# Reading an antibody interface on a gamma-butyrobetaine hydroxylase-like domain

The surface covered by this antibody Fv consists mostly of β-strands and their adjoining loops, with charged and hydrophobic side chains lying close together. It belongs to a gamma-butyrobetaine hydroxylase-like N-terminal domain-containing protein from Chloroflexota. All structures and outcomes here are computed, so a mutant's rank reflects a prediction and not a laboratory measurement.

Target sequence: MIRIYFGQHIKIQEQILNRLSIDKVGLYRNKILIRWNDGKECTYDSRELRISCQCAECVEEWSNRKLLDPATVPNDLEVEDHLMIGNYAIQFLWSDGHFTGIFPFNVLYELCP

Starting Fv: VH: QVQLVQSGAEVKKPGSSVKVSCKASGGSLSNYVLSWVRQAPGQGLEWMGWIFPTYGSTNYAQKFQGRVIITADESSNTAYMELNSLKSEDTAVYYCAKRIFRPPDGKGVPRTHRLDIWGQGTMVTVSS VL: DIVLTQTPLSLPVSLGDQASISCRSSQSHDEEDEITFLHWYLQKPGQSPKLLIYKVSNRASGVPDRFSGSGSGTDFTLKISRVEAEDLGVYFCSQKDDEQRYTFGAGTKLELK

Computed backbone of the complex, before any changes:
């Protein structure tokens, strides 16, 4: 009983962990469109996504305390560019010059409005 | 002022490998991506790949997949491009190039201005 | 991979002429307000390439306003309103594709008649 459950559990977890990946990224200055490999389409507001950055400049690593003050992020913030980081995350270049943040795909997927 | 200084010219035999260096000064190598681009004599520009040194992420042109390795060393602020199994067609000037953003120049000007900085080029000659 | 087709391959001019260089992309960019990563470079004899125009129409730092870029869909144009001696050289268009790889056009040589 436990062995049958354990084997099926591992197989299900492997299927769940089988790569969430991005099929398309569309940058529209104030919006970011992502189509995921499961067909889901997400449209992220650039400023809201910028404010949610989790890099060491925006969030204190050991406490998760927010270092970024949202008031310092321009109301007209835009996305400038993006890069895929390996096969697990995406990095954005923001119009305020911020580039150090990455978004793991699972985090970005969960942030879908 | 950010500058990219490349290693000197090399003469190589077919079947060997070359490793060209690109040292950044006046700024961090980790500031966004660095690309390698080559130009055969009398020919156009050919993009080879890029590296984002902060995360070690790379992307290679399909033509060079399996033959090119792009790396970075934070401690020496230097990027490298290694091209294996050299052929005479690999004779070219090899450039590193880096996209640089400039921070906002003051209040009321929030946008970053983009600059590209290119190394001086490294001539690699592949001949018997 | 994207194919970028430049025309003409050679463009003879007199100083003071207008010049127009075309770049046609095999990838369409018909989406309204979507950012297109189409760039223009100038390589003067014996020099490294230098960025002139990024994202279709934005002049790089220090580039004179006699240079302008335009276009949409598959067709992009670099214009020089009044050619000066320092404008002579080879012009390349470049584009980032959906795989975040770059491609260059074959180049257009701007030269004196």
């Amino acid at each position: 009983m436990i062995r049958i459950y354990f084997g099926q559990h591992i197989k299900i977890q492997e299927q769940i962990l089988n790569r969430l990946s991005i099929d398309k990224v569309g940058l529209y200055r104030n919006k970011i469109l992502i189509r995921w490999n499961d067909g889901k389409e997400c449209t992220y507001d650039s400023r809201e996504l910028r404010i949610s950055c989790q890099c060491a400049e925006c969030v204190e690593e050991w406490s998760n305390r927010k270092l970024l003050d949202p008031a310092t992020v321009p109301n007209d913030l835009e996305v400038e560019d993006h890069l895929m980081i390996g096969n697990y995350a995406i990095q954005f270049l923001w119009s305020d010059g911020h580039f150090t943040g990455i978004f793991p795909f699972n985090v970005l997927y969960e942030l879908c409005p | 002022q950010v500058q990219l200084v490349q290693s000197g010219a090399e003469v190589k035999k077919p079947g060997s490998s070359v490793k060209v260096s690109c040292k950044a000064s006046g700024g961090s190598l980790s500031n966004y991506v660095l690309s390698w681009v080559r130009q055969a004599p009398g020919q156009g520009l050919e993009w080879m790949g890029w590296i984002f040194p902060t995360y070690g992420s790379t992307n290679y042109a399909q033509k060079f997949q399996g033959r090119v390795i792009i790396t970075a060393d934070e401690s020496s602020n230097t990027a490298y491009m290694e091209l294996n199994s050299l052929k005479s067609e690999d004779t070219a000037v090899y450039y590193c190039a880096k996209r640089i953003f400039r921070p906002p120049d003051g209040k009321g000007v929030p946008r970053t201005h983009r600059l590209d900085i290119w190394g001086q080029g490294t001539m690699v000659t592949v001949s018997s | 991979d994207i194919v970028l087709t430049q025309t003409p391959l050679s463009l003879p001019v007199s100083l003071g002429d207008q010049a127009s260089i075309s770049c046609r992309s095999s990838q369409s960019h018909d989406e309204e307000d979507e950012i297109t990563f189409l760039h223009w470079y100038l390589q003067k004899p014996g020099q490294s390439p230098k960025l002139l125009i990024y994202k279709v129409s934005n002049r790089a730092s220090g580039v004179p306003d006699r240079f302008s870029g335009s276009g949409s869909g598959t067709d992009f144009t670099l214009k020089i309103s009044r050619v000066e001696a320092e404008d002579l050289g080879v012009y390349f268009c470049s584009q980032k594709d959906d795989e975040q790889r770059y491609t260059f056009g074959a180049g257009t040589k701007l030269e004196l008649k």

Binder residues are marked HC for the heavy chain or LC for the light chain, and unmarked residues belong to the target. Numbering runs sequentially along each chain. Every mutant is built on and compared with the reference, the best design up to that point.

## Along the strand from E80 to I85

What happens with HC W50V, in CDR-H2?

The mutant ranks worse, and the starting design remains the reference. Tryptophan rests against L83, whereas valine only grazes it. HC Y32 also loses its packing against L83, and LC Q100 its packing against L83 and M84. The large ring probably fills space that valine cannot, helping its neighbours sit closely on the strand.

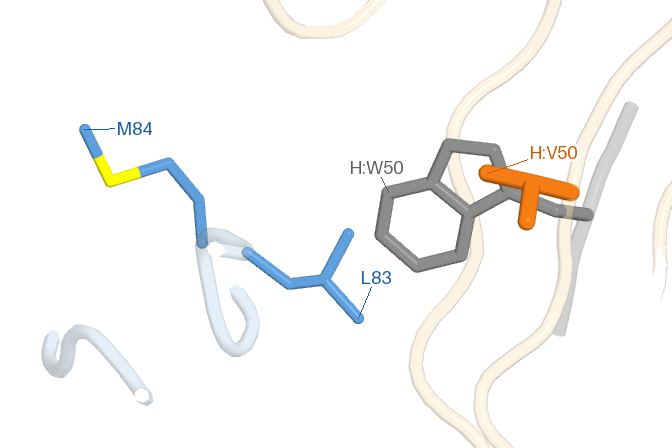
HC W50V near L83 and M84, with the old side chain in gray, the new one in orange and target residues in blue. Only one of the repeated predictions is pictured each time, with dashes for its possible hydrogen bonds; the text follows the consensus of the predictions, so the two can differ.

How does LC K96R, in CDR-L3, compare?

Computed binding goes up, making this the new reference. Arginine keeps lysine's salt bridge with D81 but drops its hydrogen bond to the H82 backbone. Nearby, LC D98 gains hydrogen bonds to the backbones of V25 and H82, and LC Q100 gains one to D81 while losing one to M84. HC N31 loosens from F99, and HC Y32 from L83. Arginine's longer reach may hold D81 while letting the rest of the loop settle more favorably.

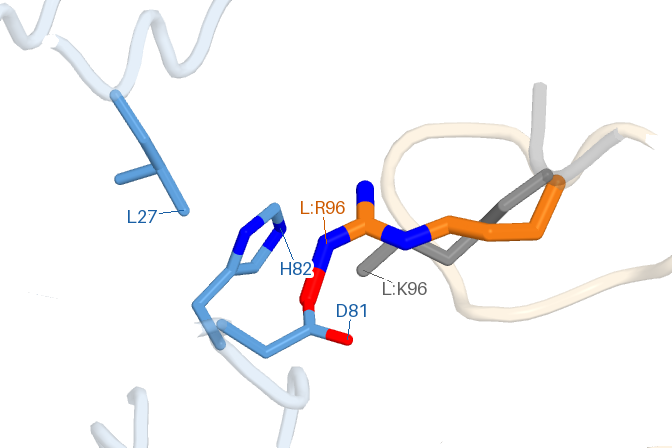
LC K96R with target residues L27, D81 and H82.

What comes of combining HC N31D, HC R111P and LC D98S?

The combination ranks worse and is dropped. HC position 31, in CDR-H1, only brushes F99 with either residue. In CDR-H3, the proline meets G97 where arginine had no lasting contact, and elsewhere HC Y32 returns to L83. LC S98 lacks the aspartate's hydrogen bonds to V25 and H82. That loss is a plausible cause, but the three replacements cannot be judged separately.

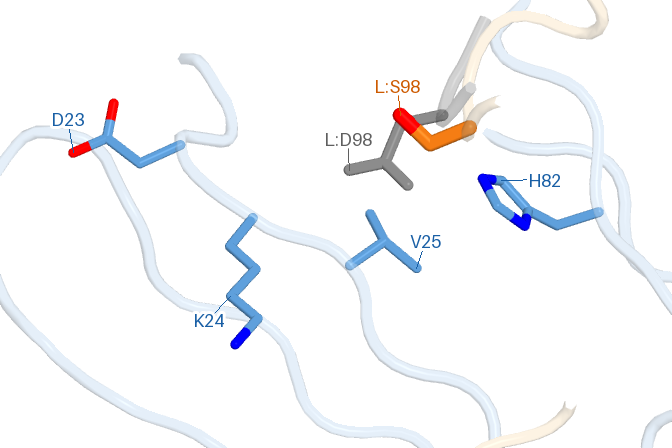
LC D98S with target residues D23, K24, V25 and H82.

And HC S57V together with HC P103K and LC Q100N?

This mutant ranks better, and all three replacements are carried forward. In CDR-H2, valine sits against I85 and G86, where serine only skimmed I85. HC position 103, in CDR-H3, has no stable contact before or after. The shorter LC N100 gives up glutamine's hydrogen bond to D81, keeps its contacts with the H82 backbone and L83, and adds a hydrogen bond to the M84 backbone. HC P104 gains contact with G97, while LC K55 loses its salt bridge with E80. Better hydrophobic cover and a better-placed amide could both contribute, though neither is tested alone.

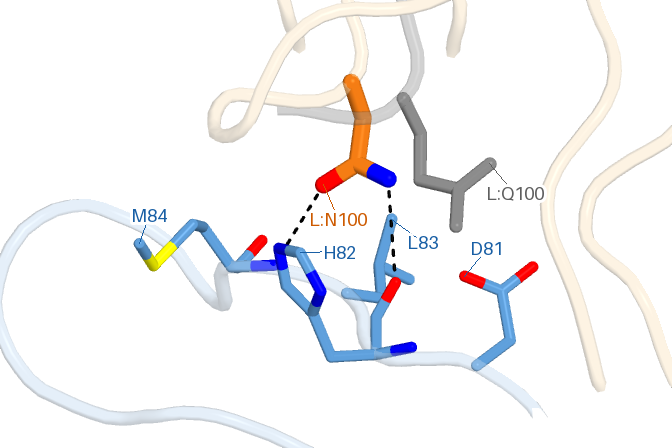
LC Q100N with target residues D81, H82, L83 and M84.

## Between L27 and L83

What does LC F37L do in CDR-L1?

Computed binding goes down sharply, so the reference stands. Phenylalanine spans L27 and D81, on separate strands, while leucine reaches only D81. LC D98 also loses its packing on V25 and its backbone hydrogen bond to H82, and HC V57 leaves G86. New contacts from LC R96 to H82 and LC N100 to M84 do not compensate. Being hydrophobic seems insufficient here without the ring's breadth.

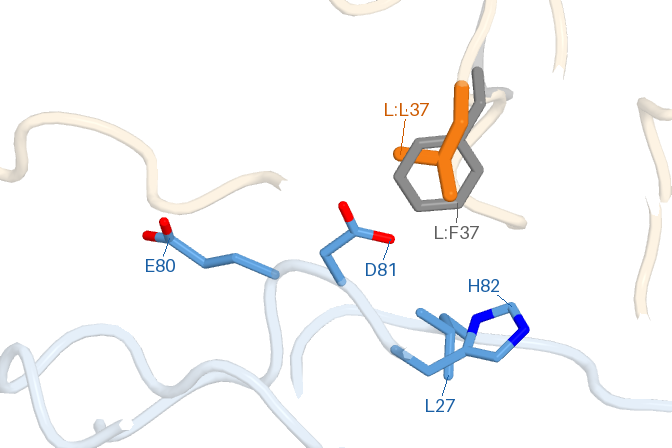
LC F37L with target residues L27, E80, D81 and H82.

Where does a mutant with HC W50I, LC D33V and LC R96K land?

It ranks far worse and is set aside. Isoleucine loses tryptophan's contact with L83. In CDR-L1, valine lies against Y28, which aspartate hardly reached, and LC K96 keeps the D81 salt bridge while regaining its hydrogen bond to H82. The individual effects are unknown, but the result agrees with the earlier preferences for tryptophan at HC 50 and arginine at LC 96.

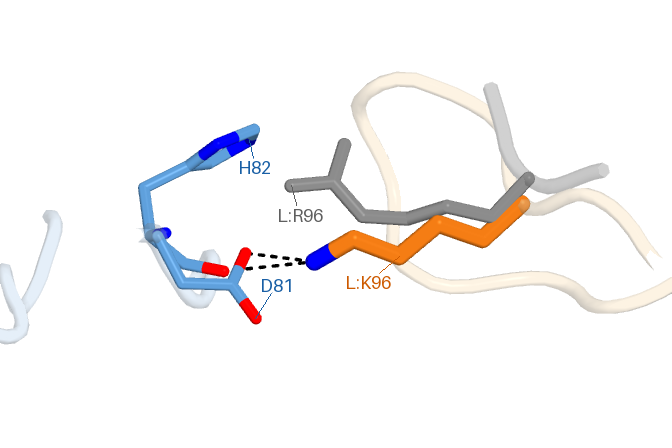
LC R96K with target residues D81 and H82.

## The heavy-chain edge

How does HC P104M, in CDR-H3, fare?

It ranks about the same, and proline stays. Proline lies against D96 and G97, while methionine finds no settled partner. Elsewhere, HC Y32 meets F99, HC Y55 hydrogen bonds to the T100 backbone and LC K55 recovers its E80 salt bridge, but HC V57 slips off G86 and LC D98 stops packing on V25. The proline's contacts appear dispensable, or are offset by these changes.

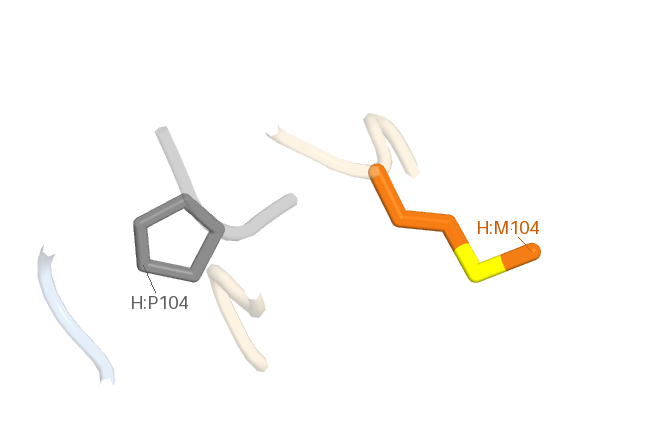
HC P104M, with the old binder laid onto the new pose and no target residue close enough to draw.

What about HC N31Y, in CDR-H1?

Computed binding is essentially unchanged, and the replacement is not kept. Tyrosine packs against F99, which asparagine only grazed. However, HC Y55 trades I85 and I102 for Y5, and HC V57 loses G86. The new aromatic contact may simply be cancelled by the losses in CDR-H2.

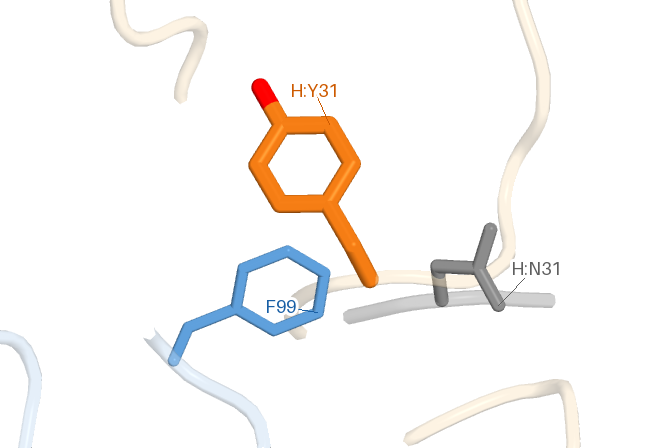
HC N31Y with target residue F99.

## CDR-L3 beside M84

What follows from LC E99F?

The mutant ranks better and becomes the reference. Glutamate makes only glancing contact with M84, whereas phenylalanine nestles against I22, D23 and M84. The ring probably benefits from covering the nonpolar isoleucine and methionine, and removing a negative charge near D23 may help too. The improvement comes even though HC P104 loses touch with D96 and G97.

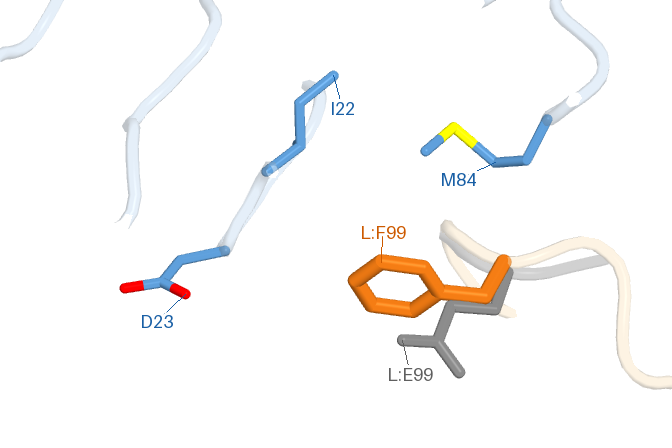
LC E99F with target residues I22, D23 and M84.

How does LC N100V turn out at the next position?

Computed binding goes down, so asparagine is retained. Valine still leans on L83 but lacks asparagine's hydrogen bonds to the backbones of H82 and M84. An amide can both donate and accept hydrogen bonds, which suits an exposed strand backbone. Valine likely leaves those polar groups without a partner.

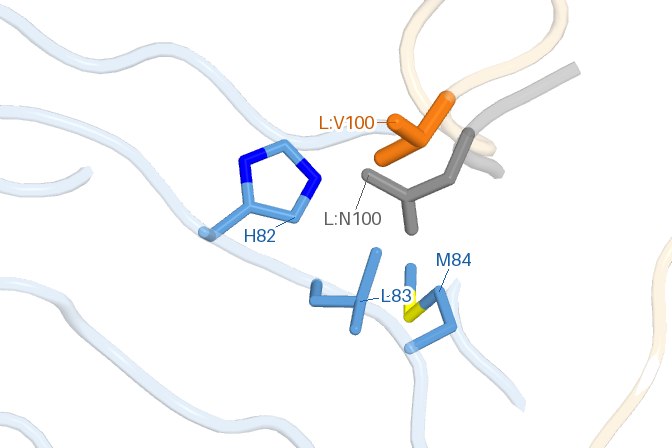
LC N100V with target residues H82, L83 and M84.

## The surrounding loops of both chains

What is the effect of HC F101Y, in CDR-H3?

The ranking holds about level, and the reference keeps phenylalanine. Both rings rest on L93. The added hydroxyl gains no hydrogen bond, so it seems to be tolerated without contributing.

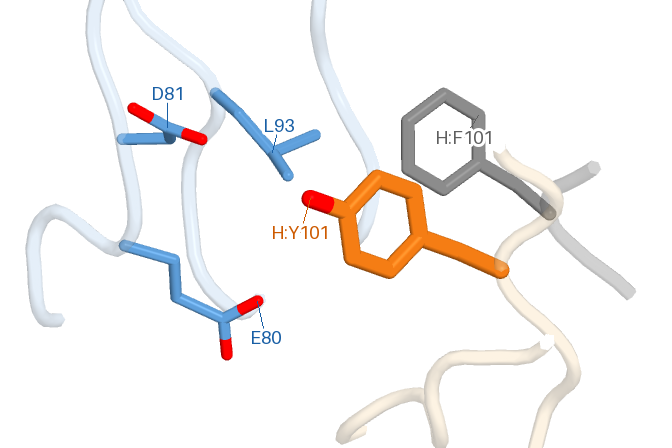
HC F101Y with target residues E80, D81 and L93.

What happens when HC Y32Q, LC I35N and LC R96S come together?

This mutant ranks far worse and is discarded. The prediction cannot place it reliably on the target, so its contacts are unknown. In the reference, HC Y32 lightly touches D81 and Q91, LC I35 in CDR-L1 packs against L27 and pairs with its backbone, and LC R96 forms a salt bridge with D81. Serine cannot supply that charge, and asparagine is a poor match for leucine, but the drop cannot be assigned to one replacement.

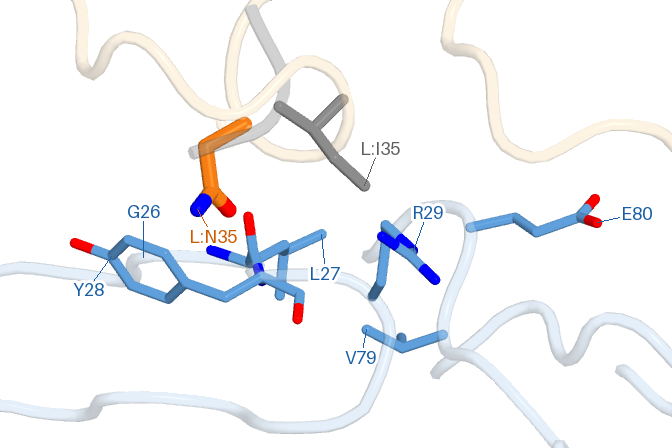
LC I35N, with the mutant laid onto the earlier design's pose, among target residues including L27, Y28 and E80.

How do HC V109T, HC P110T and LC F37R fare as a set?

Computed binding falls steeply, and none is adopted. The two CDR-H3 positions make no sustained contact before or after. LC R37 exchanges the ring's packing on L27 and D81 for a salt bridge with D81 and a hydrogen bond to H82, while LC N100 loses its own bond to H82. As with leucine at this position, L27 loses the ring's cover, and the new polar contacts may be a poor trade. The threonines could also matter by altering the loop's shape.

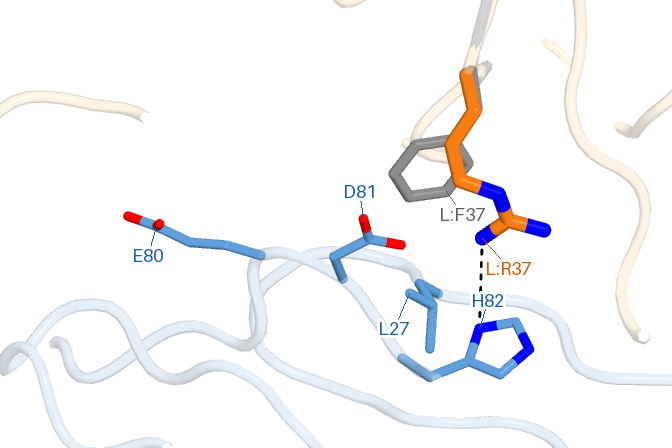
LC F37R with target residues L27, E80, D81 and H82.

What does HC Y55Q do in CDR-H2?

It ranks much the same, leaving the reference as it is. Tyrosine contacts I102, and glutamine contacts both I85 and I102. Its methylene groups can presumably provide enough packing, so an aromatic ring does not seem essential here.

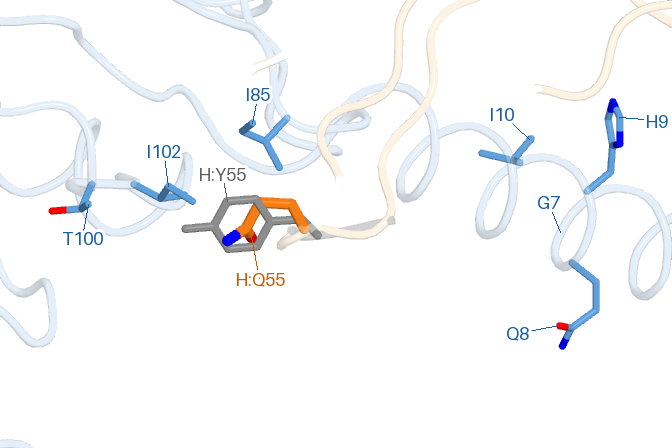
HC Y55Q with target residues including I85, T100 and I102.

What results from HC Y32K, LC E34D and LC D98L?

The mutant ranks far worse and is not carried forward. The binder shifts on the target, and HC K32 lies against F99 instead of skimming D81 and Q91. In CDR-L1, the shorter LC D34 stays on Y28 but swaps glutamate's K24 salt bridge for a hydrogen bond to the L27 backbone. LC L98 keeps the V25 packing and the backbone link to H82, but loses aspartate's hydrogen bond to V25. These polar losses may matter, although the shift and the combined replacements obscure the cause.

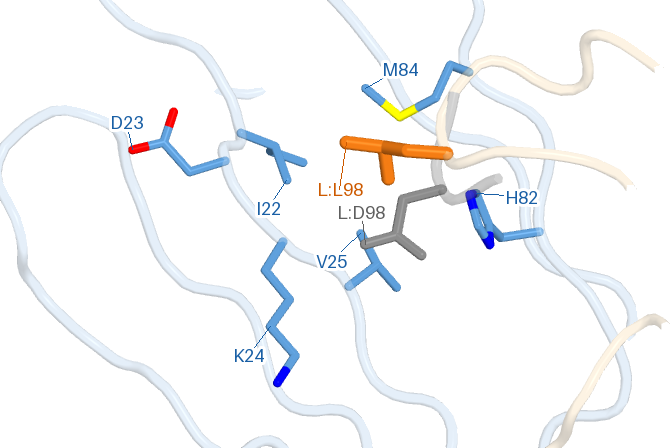
LC D98L with target residues including K24, V25 and H82.

## The complete interface

The best design overall is the LC E99F mutant, which also carries LC K96R, LC Q100N, HC S57V and HC P103K. It ranks far better than the starting Fv, and its interface is predicted with confidence.

Final Fv: VH: QVQLVQSGAEVKKPGSSVKVSCKASGGSLSNYVLSWVRQAPGQGLEWMGWIFPTYGVTNYAQKFQGRVIITADESSNTAYMELNSLKSEDTAVYYCAKRIFRKPDGKGVPRTHRLDIWGQGTMVTVSS VL: DIVLTQTPLSLPVSLGDQASISCRSSQSHDEEDEITFLHWYLQKPGQSPKLLIYKVSNRASGVPDRFSGSGSGTDFTLKISRVEAEDLGVYFCSQRDDFNRYTFGAGTKLELK

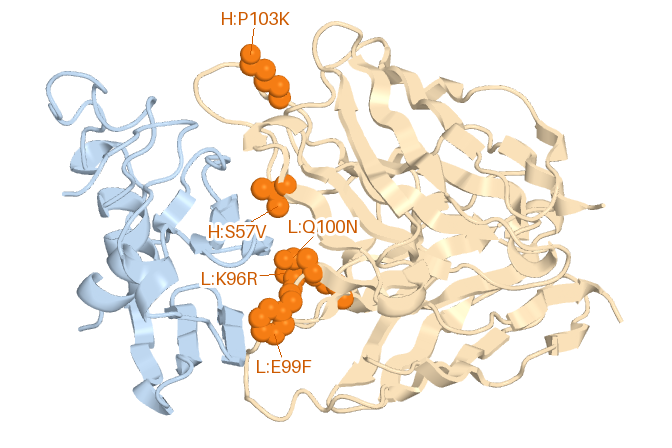
The whole final complex, with the target in pale blue, the binder in pale orange and side chains that differ from the start as orange spheres.

What does this target want from a binder?

The predictions favor large aromatic side chains at three sites: HC W50 against L83, LC F37 across L27 and D81, and LC F99 over I22 and M84. Between the hydrophobic patches, they favor arginine over lysine at LC 96 for pairing with D81, and an amide at LC 100 for the backbones of H82 and M84.

Supporting contacts come from HC V33 and HC F52 on L83, HC V57 on I85, LC I35 on L27, LC E34 with K24, and LC D98 with V25 and H82. Their individual worth is less certain, since they change only in combinations or not at all. HC positions 31, 55, 101 and 104 each accept a single replacement with little effect.

The predictions argue against shrinking the rings at HC 50 and LC 37, trading the LC 37 ring for a charge, or putting a nonpolar side chain where LC N100 meets the target's backbone.